# Substitutions in a minibinder against a KTSC domain protein

The target is a KTSC domain-containing protein from Burkholderiales.

Target sequence: MQASSAVTGPDASPISALPMQRHTVASSSLRSVGYDPSHQLLEVEFATGRVYRYEDVPQEAYDELLAADSLGRHFNARVRDRYPTEEVTPARSSRRRR

Starting binder: MSEKERRLARAAKRVARAWEELARLDPSFQTNVDAFYWAARQVRAGKMSAEEARQFRDEMPDPEGGVPSKEAARNVRIEHRKFSRAVDELLQ

A model of the two together, with the target as the first chain:
């Protein structure tokens, strides 16, 4: 009866593996952003092509980001250091060992 | 590429190198390193207008409280000022 206890949560999938849609934004340093209100996840693609997910981002913070005069400046001032974050890897390298 | 563009690209690379010190101590700063190397590449490729350079400068604030090294943050601020001057020269 205890076999599932080795799995974290019912889904066992890390939040970083969930697909998220992004839309292009008007910014010189950011390329696209996306938001998942059910999980309070903000996903940011930088102009470099690297992608990060920010956790525990309330809807109000996301709305303020989109409404800011400078989305990139607002992100750096109000988001980058305020929420847990992890870089998103498009595919897990362990899946490619075959 | 103009002389002003060459100076801007070099200034962007210097900012990136200064940010690397903070990023070594705290990887959350890596996005700042990447942004300034990207900006330098855009300038050298002729893909960044003077107005785009101004917007980029305005989007990239100085390091503030909570940094892992005050000396490294000071060096970033110094290089950011030089980068900002290079942007202003391109706008003139």
């Amino acid at each position: 009866m205890q076999a599932s206890s080795a799995v974290t949560g019912p889904d066992a999938s890390p939040i970083s593996a969930l697909p998220m849609q992004r839309h292009t934004v008007a910014s010189s340093s950011l390329r696209s952003v996306g938001y998942d209100p059910s999980h309070q996840l903000l996903e940011v693609e930088f102009a470099t092509g690297r992608v990060y997910r920010y956790e525990d981002v309330p809807q109000e913070a996301y709305d303020e980001l989109l409404a800011a005069d400078s989305l990139g400046r607002h992100f750096n001032a109000r988001v980058r250091d305020r929420y847990p974050t992890e870089e998103v890897t498009p595919a897990r390298s362990s899946r490619r060992r075959r | 590429m103009s002389e002003k563009e060459r100076r801007l690209a070099r200034a962007a690379k210097r900012v990136a190198r200064a940010w690397e010190e903070l990023a070594r101590l705290d990887p959350s700063f890596q996005t700042n390193v990447d942004a300034f190397y990207w900006a330098a590449r855009q300038v050298r490729a002729g893909k960044m207008s003077a107005e785009e350079a101004r917007q980029f400068r305005d989007e990239m604030p100085d390091p503030e409280g909570g940094v892992p090294s005050k000396e490294a943050a000071r060096n970033v601020r110094i290089e950011h000022r030089k980068f900002s001057r290079a942007v202003d020269e391109l706008l003139q």

All structures and binding changes here are computed predictions, not laboratory measurements.

## 1. F29E/T31V

Problem: In the binder's second helix, Phe29 rests against target Arg80, and Thr31 against target Phe46 and Tyr52. Is the F29E/T31V variant predicted to bind less well than the starting design?

Solution: No, it is predicted to bind better, and it becomes the parent sequence. Glu29 forms a salt bridge with Arg80, though near the target's negative Asp81. Val31 touches both aromatic rings and Arg80, while binder Glu52 and Gln55 gain contacts with target Ser28 and Ser27, respectively. Charge pairing, nonpolar packing or both may help.

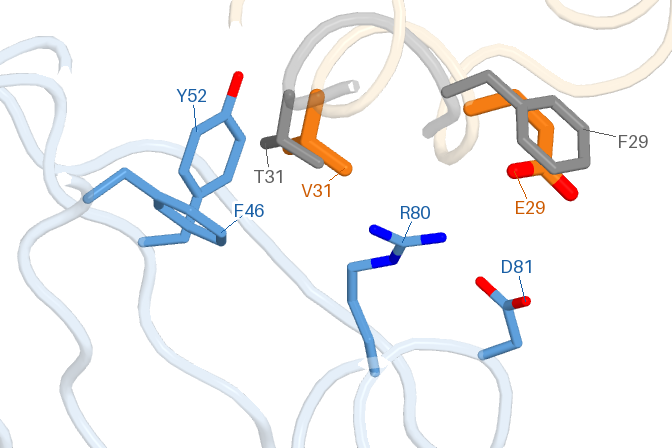
F29E/T31V, with old side chains gray, new ones orange, and target Phe46, Tyr52, Arg80 and Asp81 blue. In every panel, a dashed line is a polar contact in that particular model; the text follows the consensus of the predictions, so the two can differ.

## 2. Q55R

Problem: Gln55, in the binder's third helix, lies against target Ser27 and Ser28, hydrogen bonding to the latter. Is Q55R something I'd regret ordering?

Solution: Probably; predicted binding gets far worse. No reliable complex emerges, perhaps because the longer, charged arginine cannot reproduce glutamine's fit against this serine loop.

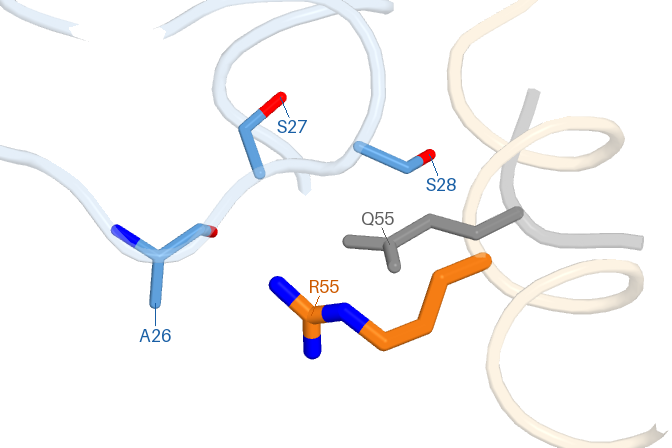
Q55R beside target Ala26, Ser27 and Ser28.

## 3. Q55R/E64R

Problem: Binder Gln55 meets target Ser27 and Ser28, whereas binder loop residue Glu64 has no lasting target contact. Does Q55R/E64R gain or lose predicted affinity compared with the parent sequence?

Solution: It is predicted to lose much affinity, and its placement is uncertain. Q55R alone could account for this, and E64R does not rescue it.

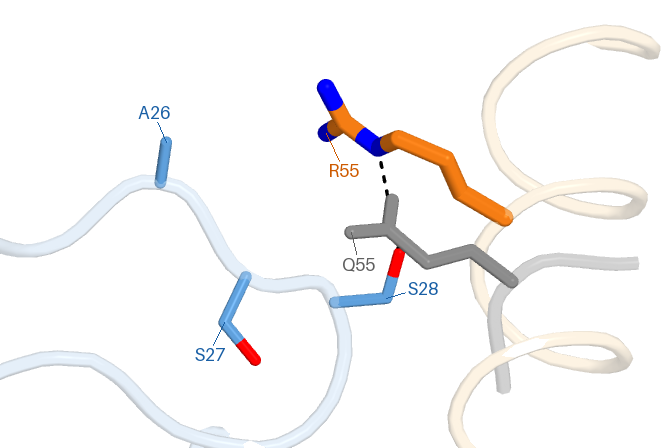
The Q55R substitution of this pair, with target Ala26, Ser27 and Ser28.

## 4. P27K

Problem: Pro27, early in the binder's second helix, makes no consistent target contact. Could you help me understand how P27K affects recognition?

Solution: Predicted recognition suffers greatly, leaving no dependable binding mode. The contacts do not explain why.

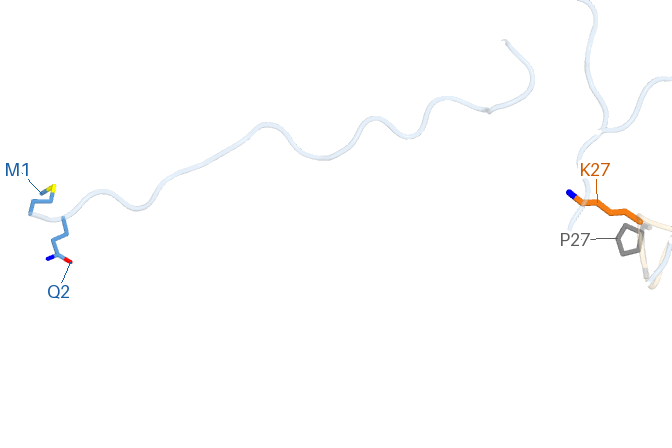
P27K, shown with target Met1 and Gln2.

## 5. E29F/Q55R

Problem: Binder Glu29 pairs with target Arg80, and binder Gln55 hydrogen bonds to target Ser28. Can you tell me whether E29F/Q55R damages the interface?

Solution: Yes, binding is expected to suffer badly, and the binder cannot be placed reliably. Because Q55R is so costly alone, the share due to E29F is unknown.

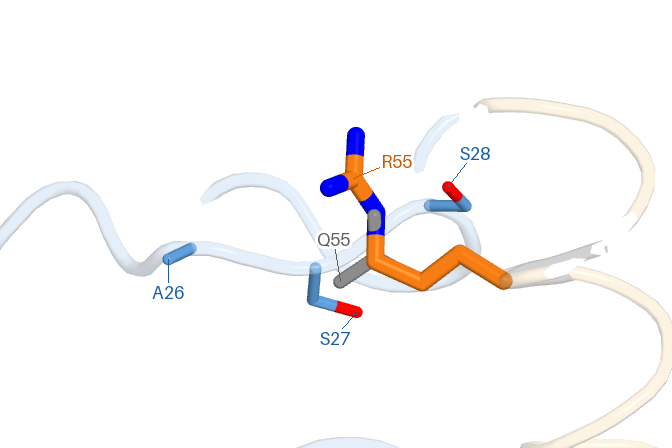
Q55R near target Ala26, Ser27 and Ser28, with the variant overlaid on the parent's pose.

## 6. E59R/M60L

Problem: Glu59, in the binder's third helix, hydrogen bonds along target Ser27 to Ser29 and, through its backbone, to Asn76. Binder loop residue Met60 grazes target Ser29, Asn76 and Arg80. Is E59R/M60L expected to make the binder stickier?

Solution: No, it is predicted to be far less sticky, with no trustworthy pose. Glutamate accepts hydrogen bonds from hydroxyls and backbone amides, which arginine's side chain cannot do. That is a plausible cause, although M60L may contribute.

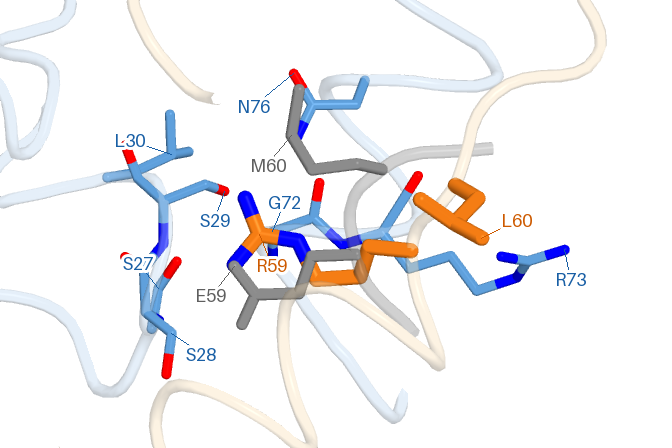
E59R/M60L overlaid on the parent's pose, near target Ser27 to Leu30, Gly72, Arg73 and Asn76.

## 7. E59Y

Problem: Besides bonding to the serine loop, binder Glu59 nestles against target Gly72 and Arg73. Would the E59Y variant be expected to bind less well than the parent sequence?

Solution: Yes, predicted binding is much weaker, and the geometry is unresolved. This single substitution suggests that the site needs a compact carboxylate, which a bulky ring with one hydroxyl cannot replace.

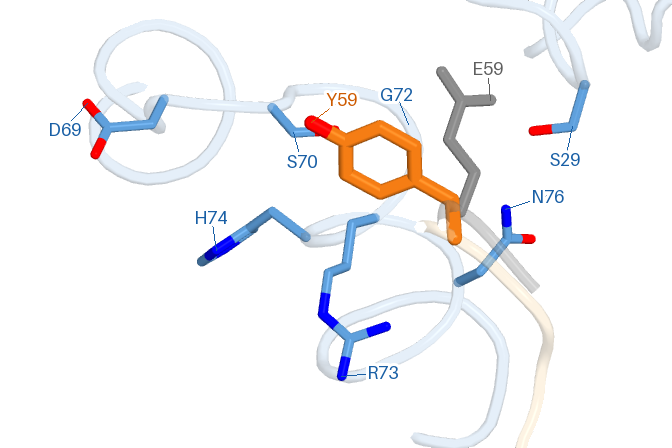
E59Y overlaid on the parent's pose, amid target residues including Ser29, Gly72, Arg73 and Asn76.

## 8. P27I/E29F

Problem: Binder Pro27 has no regular partner, while binder Glu29 pairs with target Arg80 near Asp81. Would I regret ordering P27I/E29F?

Solution: Probably; modelled binding gets worse. Ile27 finds no partner either, Phe29 only brushes Asp81, and binder Phe56 loses contact with target Ser29. Losing the salt bridge may matter, but so may replacing proline.

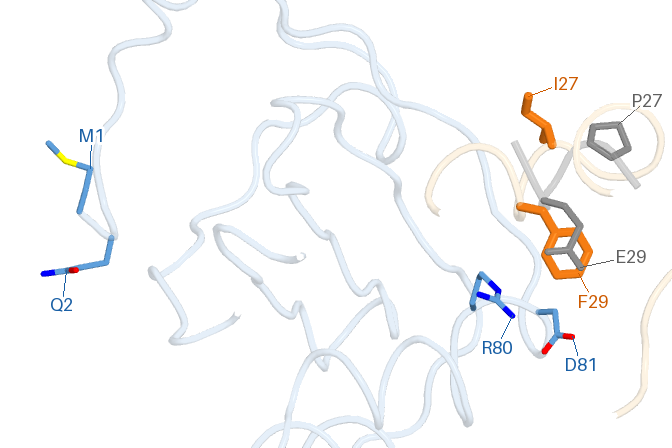
P27I/E29F with target Met1, Gln2, Arg80 and Asp81.

## 9. A23L/W38Y

Problem: Ala23, in the binder's first helix, lacks a stable target contact; Trp38, in its second, covers target Ala47 and Thr48. Does A23L/W38Y gain or lose predicted affinity?

Solution: Computed affinity falls steeply, and no clear complex forms. Tyrosine may cover that loop less well, or leucine may disturb the binder's fold.

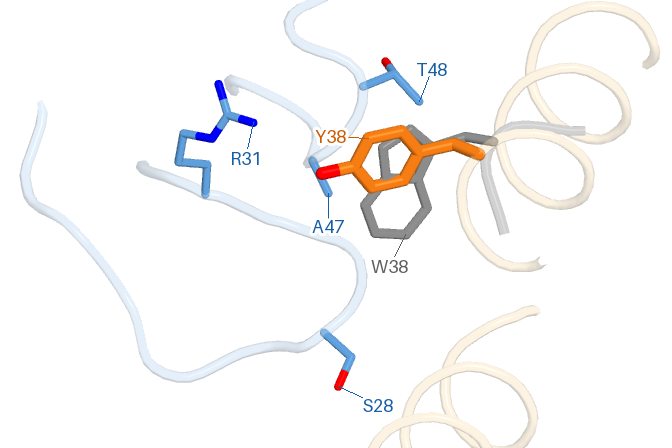
W38Y with target Ser28, Arg31, Ala47 and Thr48.

## 10. D34Y

Problem: Asp34, in the binder's second helix, forms a salt bridge with target Arg50. How does D34Y affect recognition of the target?

Solution: Recognition is predicted to suffer severely, and the binder's position becomes doubtful. Neutral tyrosine cannot keep the charge pair, which probably helps anchor this helix.

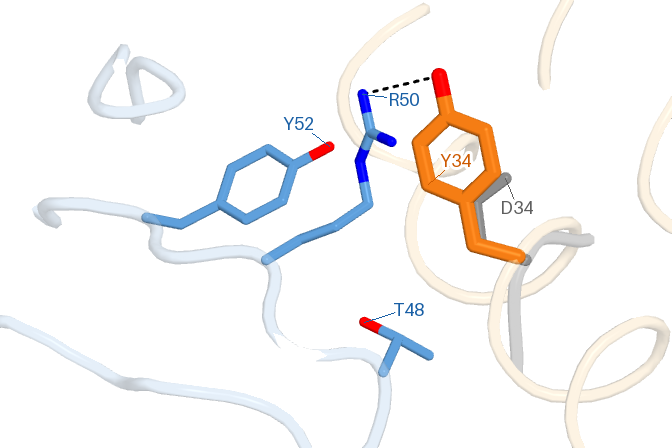
D34Y beside target Thr48, Arg50 and Tyr52.

## 11. P27K/E64R

Problem: Neither Pro27 nor Glu64 of the binder holds a lasting target contact. Would you be able to tell me whether P27K/E64R damages the interface?

Solution: It is predicted to benefit binding instead, and becomes the parent sequence. Lys27 remains unengaged, but Arg64 lies against target Asp81, forms a salt bridge with it and hydrogen bonds to the backbone of target Ala77. These contacts plausibly explain the gain. Yet both substitutions appear in earlier, much poorer variants, so their effects seem to depend on context.

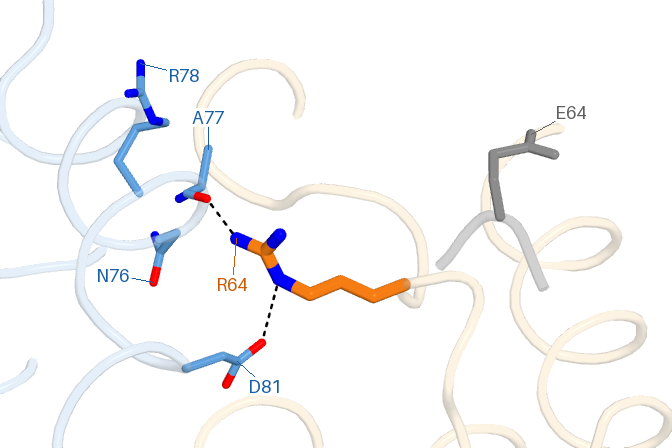
E64R near target Asn76, Ala77, Arg78 and Asp81, with the old binder overlaid on the new pose.

## 12. E29Q/E59M

Problem: Binder Glu29 pairs with target Arg80, and binder Glu59 bonds to the target's serine loop. Is E29Q/E59M predicted to make the binder stickier?

Solution: No, it is expected to be far less sticky, with no convincing docking arrangement. Methionine cannot sustain Glu59's hydrogen bond network, which fits the other losses at this position, though E29Q also removes a charge.

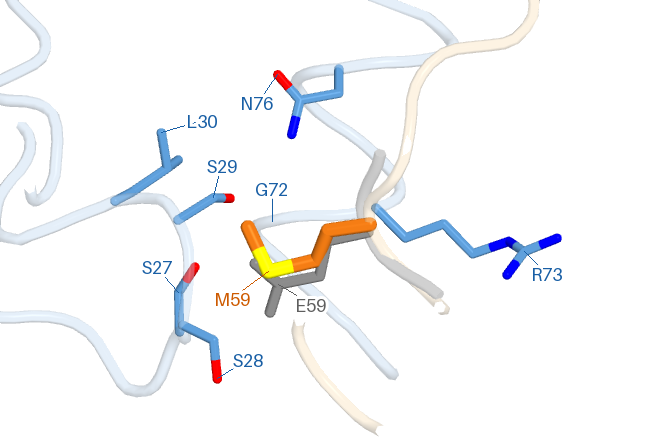
E59M overlaid on the parent's pose, near target Ser27 to Leu30, Gly72, Arg73 and Asn76.

## 13. A35L

Problem: Ala35, in the binder's second helix, only just reaches target Thr48. Would the A35L variant be expected to bind less well than the parent sequence?

Solution: No, it is predicted to bind far better, and A35L is carried forward. Leu35 fits against target Ser29, Phe46 and Thr48, while binder Pro61 gains contact with target Ala77. The larger nonpolar side chain probably fills space that alanine leaves empty.

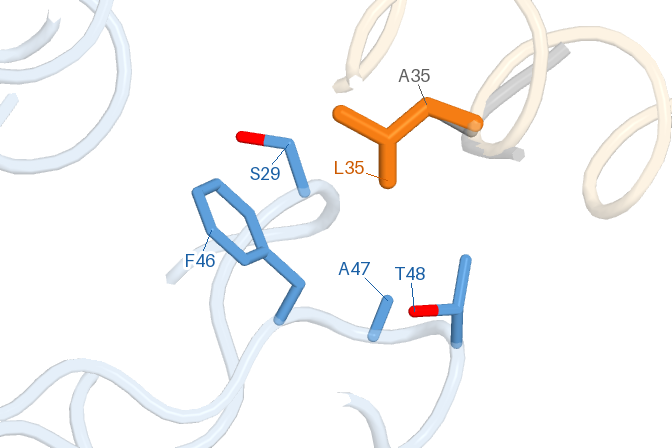
A35L with target Ser29, Phe46, Ala47 and Thr48.

## 14. F56Q/P61F

Problem: Phe56, in the binder's third helix, leans on target Ser28 and Ser29; binder loop residue Pro61 meets target Asn76 and Ala77. Is F56Q/P61F something I'd regret ordering?

Solution: Probably; predicted binding is far worse, with no well-defined complex. Losing Phe56's broad ring, Pro61's rigidity or both could be responsible.

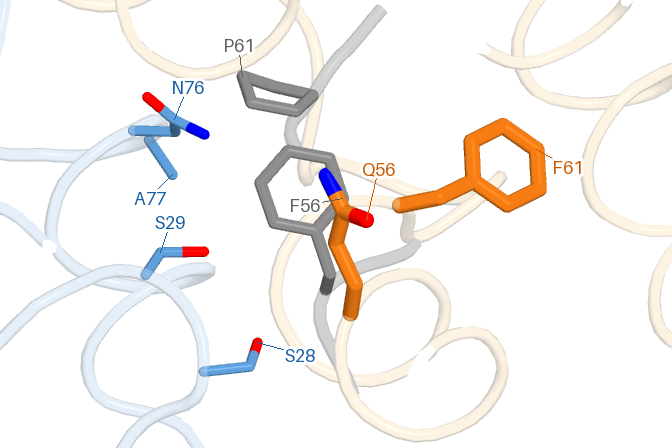
F56Q/P61F with target Ser28, Ser29, Asn76 and Ala77.

## 15. P61V/R64Y

Problem: Binder Pro61 touches target Asn76 and Ala77, and binder Arg64 bonds to target Ala77 and Asp81. Does P61V/R64Y gain or lose modelled affinity?

Solution: Predicted affinity drops sharply. Val61 touches target Arg73 instead, and Tyr64 merely skims Asp81. Binder Asn32 settles against target Arg80, but binder Val31, Trp38 and Glu52 lose contacts. Removing the proline and the salt bridge together may shift the whole interface.

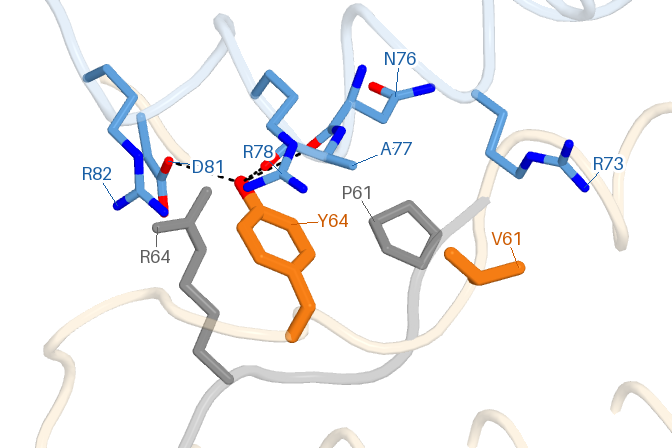
P61V/R64Y with target residues including Arg73, Asn76, Ala77 and Asp81.

## 16. E52Y/D58E

Problem: In the binder's third helix, Glu52 and Asp58 hydrogen bond through their backbones to target Ser28 and Arg73, respectively. Could you help me understand how E52Y/D58E affects recognition?

Solution: Modelled recognition suffers greatly. Tyr52 touches Ser28 and bonds to its backbone, Glu58 forms a salt bridge with Arg73, and binder Phe56 and Glu59 gain bonds to Ser28. However, binder Asn32, Trp38 and Gln55 lose hydrogen bonds to target Arg80, Ala47 and Ser28, respectively. The new contacts may displace more valuable ones.

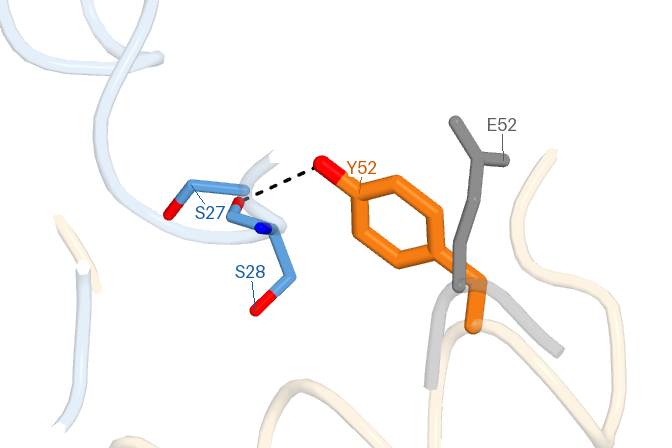
E52Y beside target Ser27 and Ser28.

## What this target wants

The best design carries P27K/F29E/T31V/A35L/E64R and is predicted to bind far better than the start, with a confidently modelled interface.

Final binder: MSEKERRLARAAKRVARAWEELARLDKSEQVNVDLFYWAARQVRAGKMSAEEARQFRDEMPDPRGGVPSKEAARNVRIEHRKFSRAVDELLQ

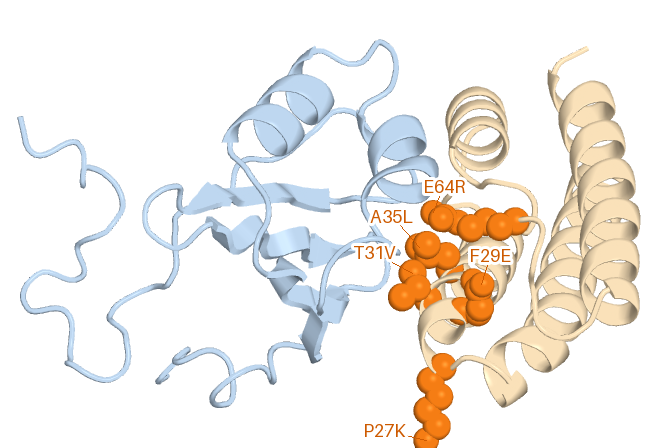
The final complex, with the target pale blue, the binder pale orange and substituted side chains as orange spheres.

At the target's Ser27 to Ser29 loop, the predictions favor hydrogen bonding from binder Glu59 and Gln55, with aromatic Phe56 alongside. Around target Phe46, Thr48 and Tyr52, they favor nonpolar packing, most clearly from binder Leu35, flanked by Val31 and Trp38.

They also favor complementary charges: binder Asp34 opposite target Arg50, and binder Arg64 opposite target Asp81, with Pro61 retained in the binder's loop. The case for binder Glu29 is less certain, since its salt bridge is absent from the final complex, where binder Asn32 hydrogen bonds to target Arg80.

The predictions argue against arginine at binder position 55, tyrosine at 34, replacing Glu59, introducing P27K alone, and adding contacts at the expense of existing hydrogen bonds.